An isoleucine, flanked by leucines and ringed with charged side chains, sat at the centre of the site on the target, a Spo0E-like sporulation regulatory protein from Bacillales. Nothing was measured in the laboratory, and every structure and effect described here was computed.

Target sequence: MLGFMCNGKEAEEMEYLLKRELEELLLDLTDDRLDGLIRHSMEERYKIIYKLYKRFASPKDIIKYVRKPSSKISKNKI

Starting binder: SRRRREREDRRLARVIKRNRAFIIGTLEPKAPVPPSSSASAKLARIREKARRFEDSEPSFEEVLDFRREMQELYDELEASQEELRRELQQ

Folding the sequences together gives this model.
């Protein structure tokens, strides 16, 4: 686990940058031609960015960017 | 139509280029890939193609081929990870 500290202006900028990335990913993920590995990779990227975003965003914005997973879950292990 | 297909190809290529580091990171194994293995060779080709796609617009066929190659490697690596997981569980 890595941690870092931000002042208020840095936190505002982080929130903006992370929000922008989430919105770009959401737009790309609307393309039904994206499937398999590419879609899975982008959905994993969204999860990571959203986890970071939650550290900076207001509760209203956190709820706005909640995304339902669309990936299939393999059950062949247990 | 050709215009619609060209727009779709450009969008797909843009998405691949923007996310290539993450896609390649998803392909890389949690355990080492043997240097002379089929997976190692596929990964090297995919990395080289990803690099070339940054320098020029790929054709529709090149994009489809790249996508297929990445999916094949991903499936191969996932199967290898499943085998390793079973062996560790005994």
């Amino acid at each position: 686990m890595l941690g870092f500290m931000c002042n208020g202006k840095e936190a505002e900028e982080m929130e903006y940058l992370l929000k922008r990335e989430l919105e770009e990913l959401l737009l790309d993920l609307t393309d039904d031609r994206l499937d398999g590995l590419i879609r899975h990779s982008m959905e994993e990227r969204y999860k990571i960015i959203y986890k970071l975003y939650k550290r900076f965003a207001s509760p209203k914005d956190i709820i706005k960017y909640v995304r339902k997973p669309s990936s299939k879950i393999s059950k062949n292990k247990i | 139509s050709r215009r619609r297909r060209e727009r779709e190809d450009r969008r797909l290529a843009r998405v691949i280029k923007r996310n290539r580091a993450f896609i390649i990171g998803t392909l890389e194994p949690k355990a080492p890939v043997p240097p002379s293995s089929s997976a190692s060779a596929k990964l090297a080709r995919i990395r080289e193609k990803a690099r070339r796609f940054e320098d020029s617009e790929p054709s529709f066929e090149e994009v489809l081929d790249f996508r297929r190659e990445m999916q094949e490697l991903y499936d191969e690596l996932e199967a290898s990870q499943e085998e390793l997981r079973r062996e560790l569980q005994q």

The binder laid its first helix across target L34, L37, I38 and M42, while its third helix met target residues from R33 to I38. Each mutant carried swaps in the binder and was compared with the parent sequence, the best design up to that point.

L12->K was predicted to bind far worse. Binder L12 had only grazed target R33 and L34, and the mutant had no reliable pose. A positive charge beside R33 may have been unwelcome.

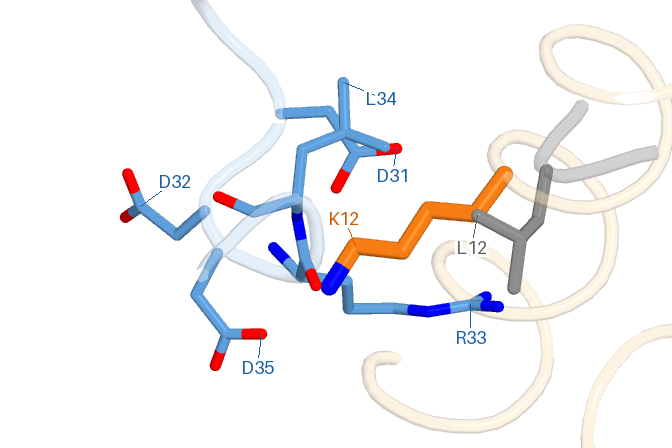
L12->K overlaid on the parent pose near target R33 and L34, with the old side chain gray, the new one orange and target residues blue. Throughout, dashed lines are the polar contacts of just the one model drawn; some don't hold up in repeat predictions, and the text doesn't count them.

V15->I raised the predicted affinity and entered the parent sequence. Like valine, the isoleucine rested against target D28, L34 and M42. Its extra carbon probably filled the same largely nonpolar space more snugly.

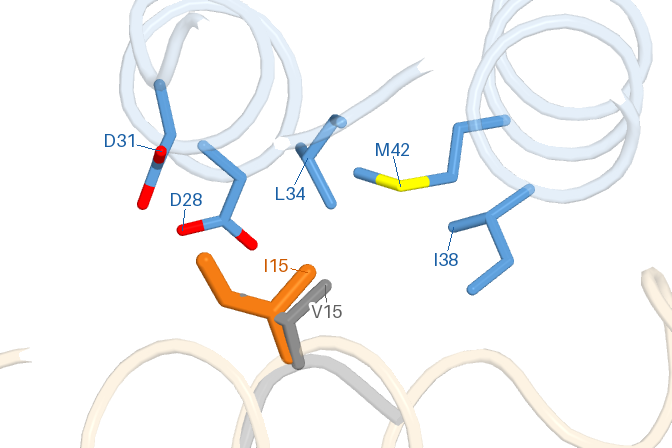
V15->I with target D28, L34, I38 and M42.

The predicted effect of R11->Y was negative. Binder R11, on the first helix, had brushed target D31 and R33, whereas tyrosine hydrogen-bonded to target D28. The new bond perhaps did not compensate for losing a positive charge near these aspartates.

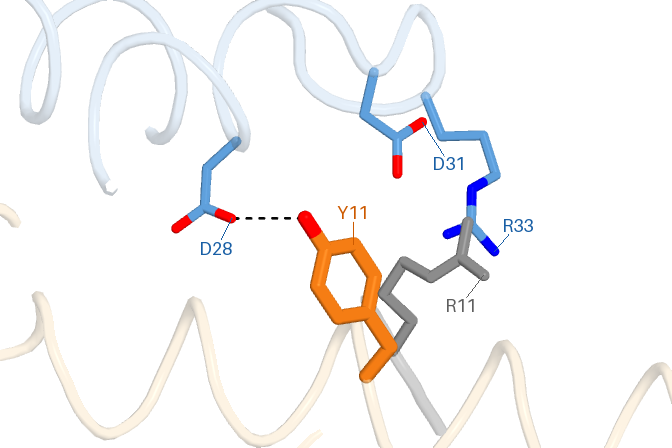
R11->Y with target D28, D31 and R33.

L12->F + F22->M was expected to be a much weaker binder. Binder L12 had leaned on target R33 and L34, and F22 on target R45 and I48. No dependable complex emerged, and this mutant could not show which swap was responsible.

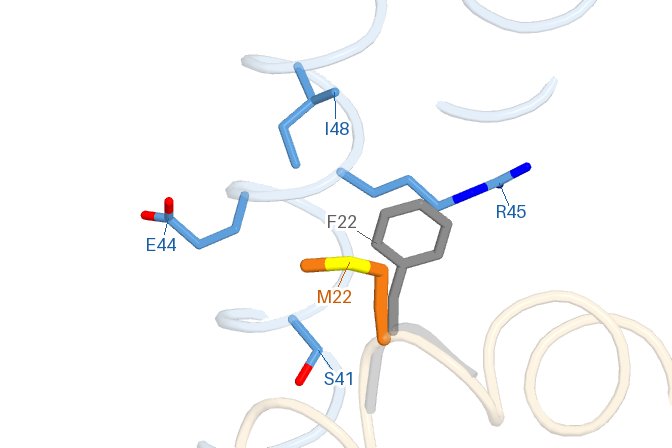
F22->M with target S41, E44, R45 and I48.

For L12->I + T26->I, predicted binding was weaker. Binder I12 touched target L34 but no longer R33. Binder T26 had contacted target L37 and hydrogen-bonded to S41; isoleucine, lacking a hydroxyl, simply lay against H40, S41 and E44. Binder R18 gained a salt bridge to target E21 but approached the like-charged R45. Any of these shifts could have contributed.

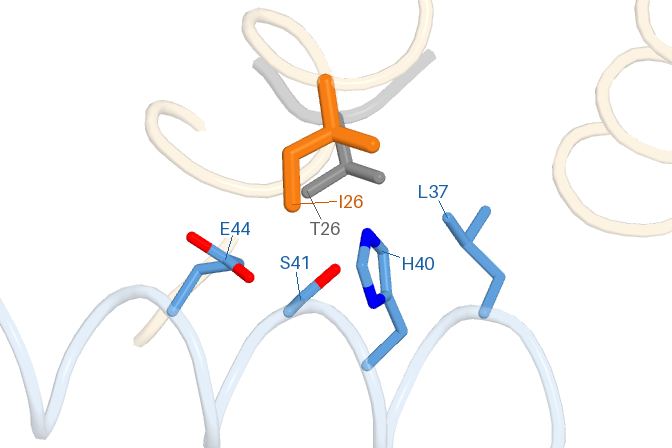
T26->I with target L37, H40, S41 and E44.

F22->M + I23->M was predicted to bind better and became the parent sequence. Binder M22 kept target R45 and traded I48 for S41, while M23 retained the isoleucine's contacts with target L37, I38 and S41. Binder R67 lost touch with target I38. Flexible methionines may have fitted the target helix more closely, though neither was tested alone. The result also cast suspicion on F12 in the earlier pairing with M22.

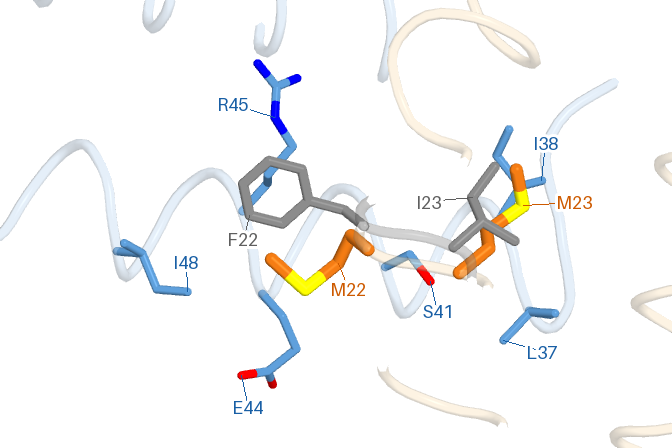
F22->M + I23->M with target L37, I38, S41, R45 and I48.

With R11->Y + R18->K, predicted affinity fell sharply. In the parent, binder R11 now formed a salt bridge with target D28, and R18 paired with target E21 and E24. The mutant could not be placed with confidence. Tyrosine removed a charge and lysine offered fewer hydrogen-bond donors than arginine, so both may have hurt.

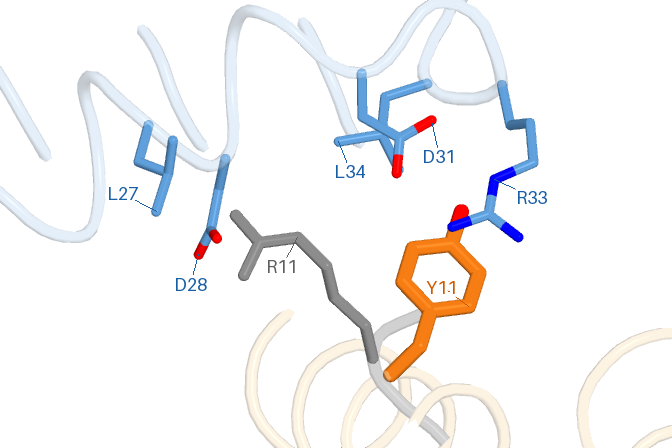
R11->Y overlaid on the parent pose near target D28, D31 and R33.

I15->H had a strongly negative predicted effect. The isoleucine had nestled among target D28, L34 and M42, and histidine gave no credible pose. A flat, polar ring was presumably a poor match for the leucine and methionine.

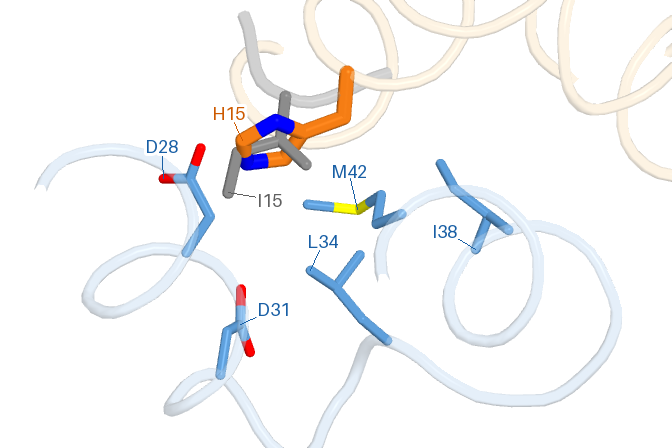
I15->H with target D28, L34 and M42.

Predicted binding was much weaker for E8->M + N19->R. Binder E8 had made a backbone hydrogen bond with target R33, while N19 touched target M42 and hydrogen-bonded to R45. The mutant's placement was uncertain. An arginine facing R45 could have been repelled, but its effect was not isolated.

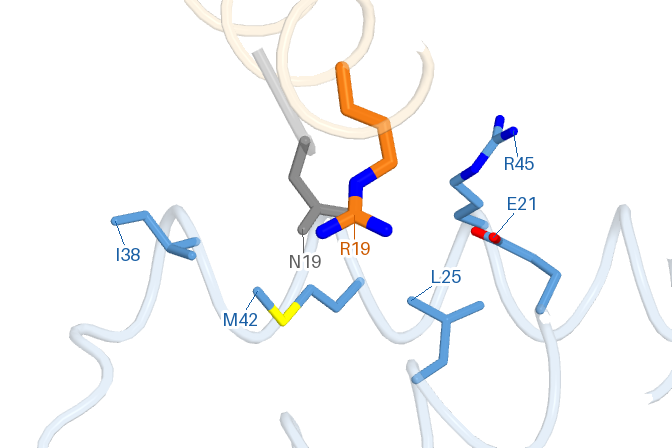
N19->R with target I38, M42 and R45.

L12->F alone was predicted to bind far worse. Phenylalanine added target L34 to the leucine's contact with R33, and binder N19, M22 and T26 gained contacts with target I38, E44 and H40, respectively. However, hydrogen bonds from binder E8 and R67 to target R33 vanished, as did that from N19 to target R45. The ring may have nudged the binder out of position.

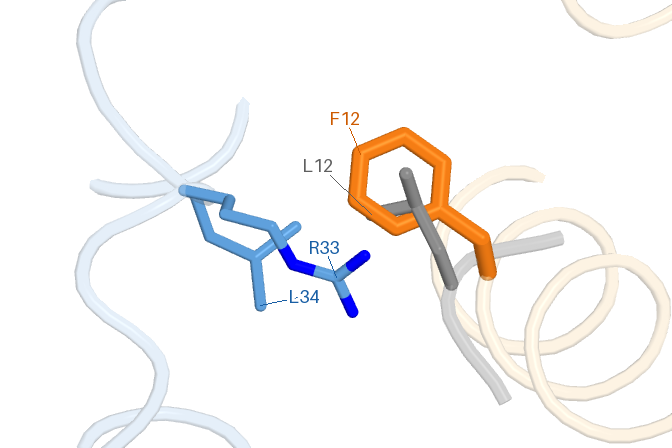
L12->F with target R33 and L34.

D9->N lowered the predicted affinity greatly and left no trustworthy pose. Binder D9 had made only glancing contact with target R33, too little to explain the result, although its negative charge may have helped at a distance.

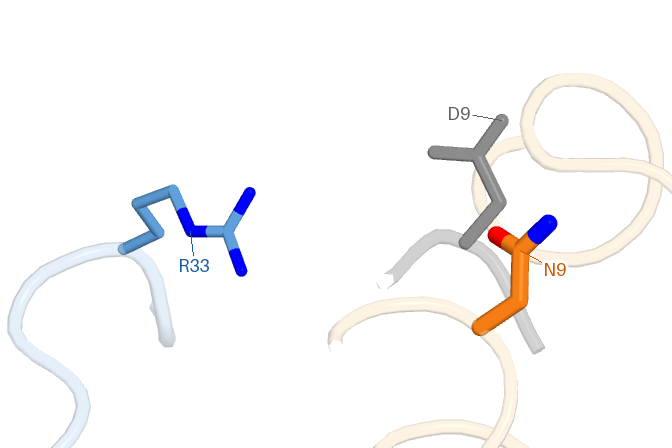
D9->N with target R33.

N19->D was expected to be a far weaker binder. The asparagine's contact with target M42 and hydrogen bond to R45 gave way to an unresolved complex. Aspartate might seem a natural partner for R45, but partly burying a charge beside M42 was plausibly too costly.

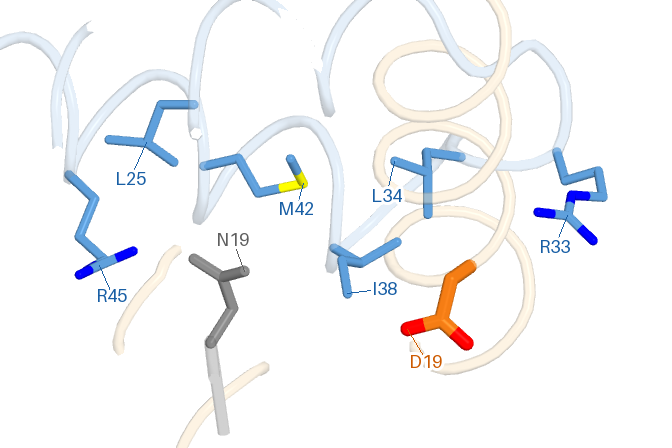
N19->D overlaid on the parent pose near target M42 and R45.

The predicted effect of L12->A + R18->E was large and negative, and no firm pose was found. Alanine shortened the side chain that had met target R33. Glutamate put a negative charge where binder R18 had paired with target E21 and E24. Repulsion was a likely contributor, though the swaps were not separated.

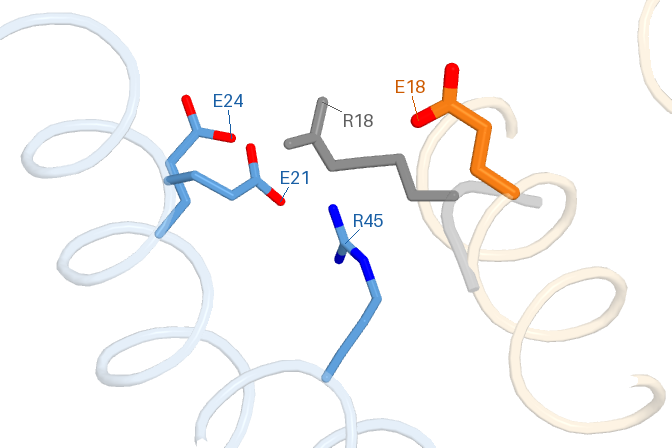
R18->E overlaid on the parent pose near target E21, E24 and R45.

R18->Y + M22->H was predicted to bind much worse, with no convincing pose. Tyrosine could not reproduce the salt bridges to target E21 and E24, and histidine put a rigid ring where methionine had lain along target S41 and R45. Either could have been responsible.

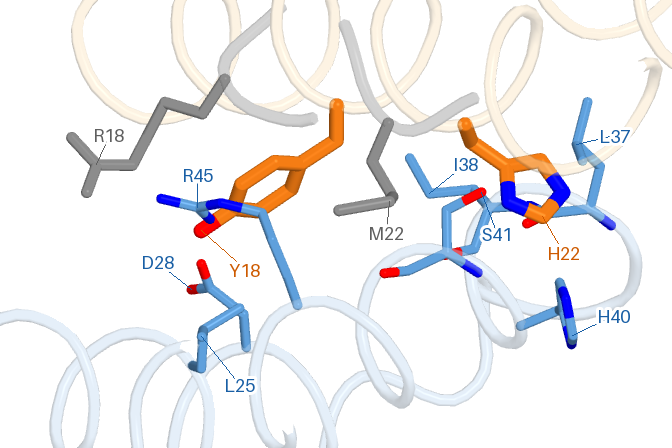
R18->Y + M22->H overlaid on the parent pose near target S41 and R45.

For E8->G + M23->F, predicted affinity was far lower. Binder G8 preserved the backbone hydrogen bond with target R33. Binder F23 kept target I38 and S41 but exchanged L37 for M42, while M22 gained target E44 and R67 regained I38. Losing L37 may have mattered, as may glycine's tendency to loosen a helix.

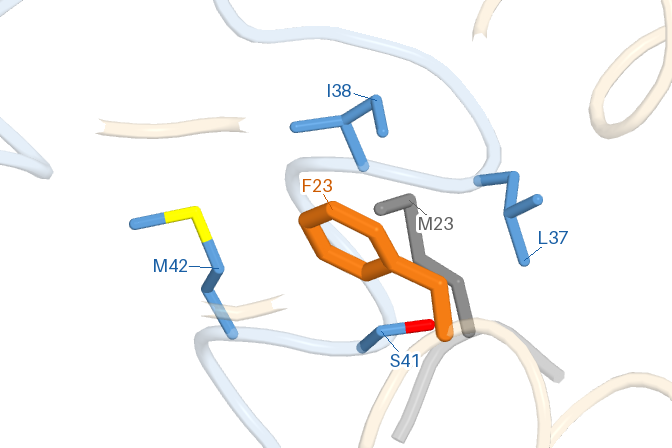
M23->F with target L37, I38, S41 and M42.

R11->Q made predicted binding much weaker and the pose unreliable. Neutral glutamine could not maintain the salt bridge to target D28. Together with the tyrosine result, this suggested that the position needed a positive charge.

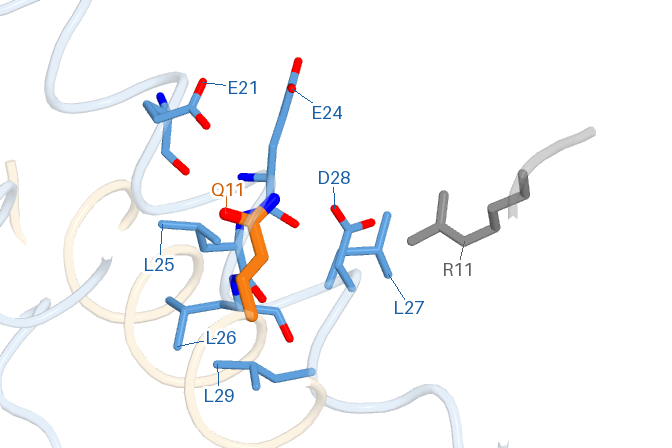
R11->Q overlaid on the parent pose near target E24, L27 and D28.

N19->Y was also expected to be a much weaker binder. Tyrosine kept the contact with target M42 and the hydrogen bond to R45, and spread against S41 and R45. Binder L12 gained target L34, while M22 lost S41. These contacts did not explain so large a drop, though crowding was possible.

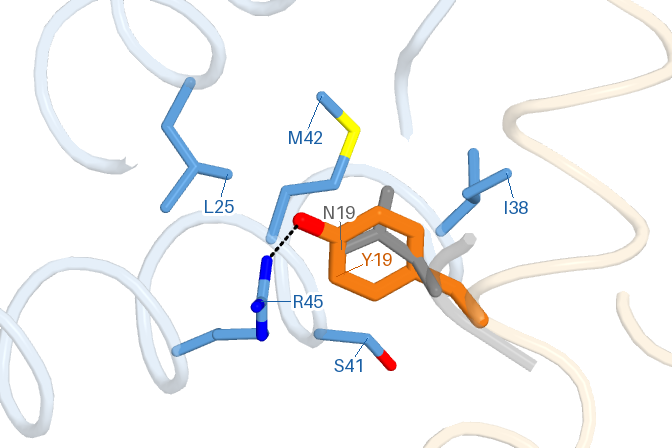
N19->Y with target S41, M42 and R45.

The predicted effect of A39->H + R67->W was positive, and both swaps were carried forward. Position 39, on the binder's second helix, made no lasting target contact before or after. On the third helix, R67 had bonded to the backbone of target R33 and paired with D35; tryptophan instead covered L34 and I38. Binder M22 gained target E44, T26 gained H40, and M23 formed a backbone hydrogen bond with S41. Binder I15 and N19 left target M42, and E8 lost its bond to R33. Burying nonpolar surface under tryptophan was the likelier benefit, but it was not tested alone.

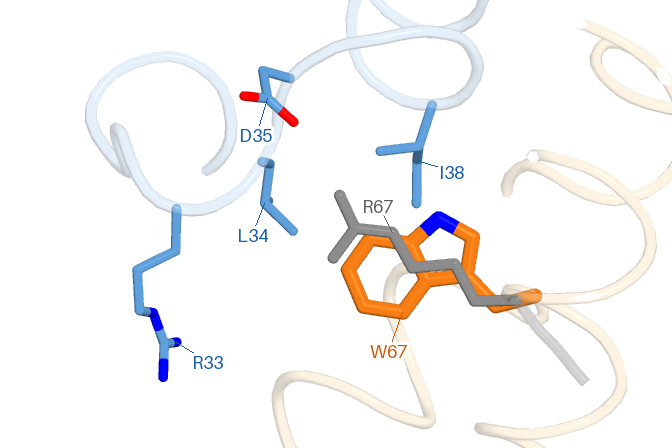
R67->W with target R33, L34, D35 and I38.

E8->G + N19->G was predicted to bind far worse and yielded no reliable complex. Binder E8 now only skimmed target R33, but N19 still hydrogen-bonded to target R45. Glycines would remove that side-chain bond and could also destabilize the first helix.

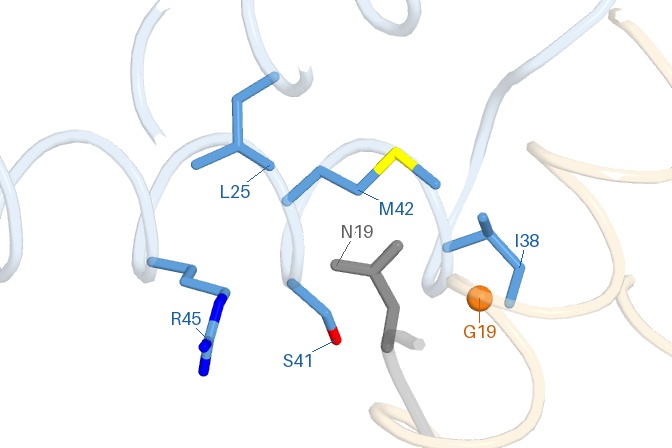
N19->G with target S41, M42 and R45.

The best design overall carried V15->I + F22->M + I23->M + A39->H + R67->W. It was predicted to bind far better than the starting binder, with a confidently modelled interface.

Final binder: SRRRREREDRRLARIIKRNRAMMIGTLEPKAPVPPSSSHSAKLARIREKARRFEDSEPSFEEVLDFWREMQELYDELEASQEELRRELQQ

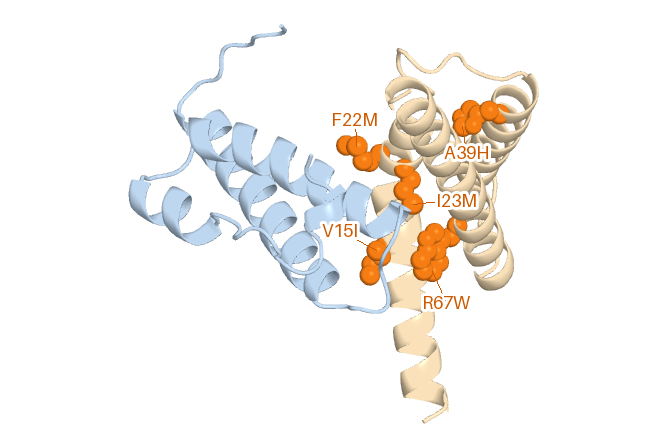
The final complex, with the target pale blue, the binder pale orange and side chains that differ from the start as orange spheres.

The predictions favored nonpolar cover for target L34, L37 and I38, supplied by binder I15, I16, M23, T26, L27, W67 and Y74, with Q71 bonding to the backbone of L37. Isoleucine suited position 15, and methionines at 22 and 23 worked as a pair. Along the target's acidic edge of E21, E24, D28 and D31, the final model placed binder arginines at 11, 14 and 18. Facing target R45, the small, neutral, hydrogen-bonding N19 outperformed every alternative tried.

The predictions argued against neutralizing binder D9 or R11, placing histidine at 15, putting charge or bulk at 19, or replacing L12. Mutants that altered R18 or introduced glycine also fared poorly, though always with another swap present. Extra contacts alone did not ensure stronger predicted binding; the favored pattern was a close nonpolar fit bordered by complementary charges.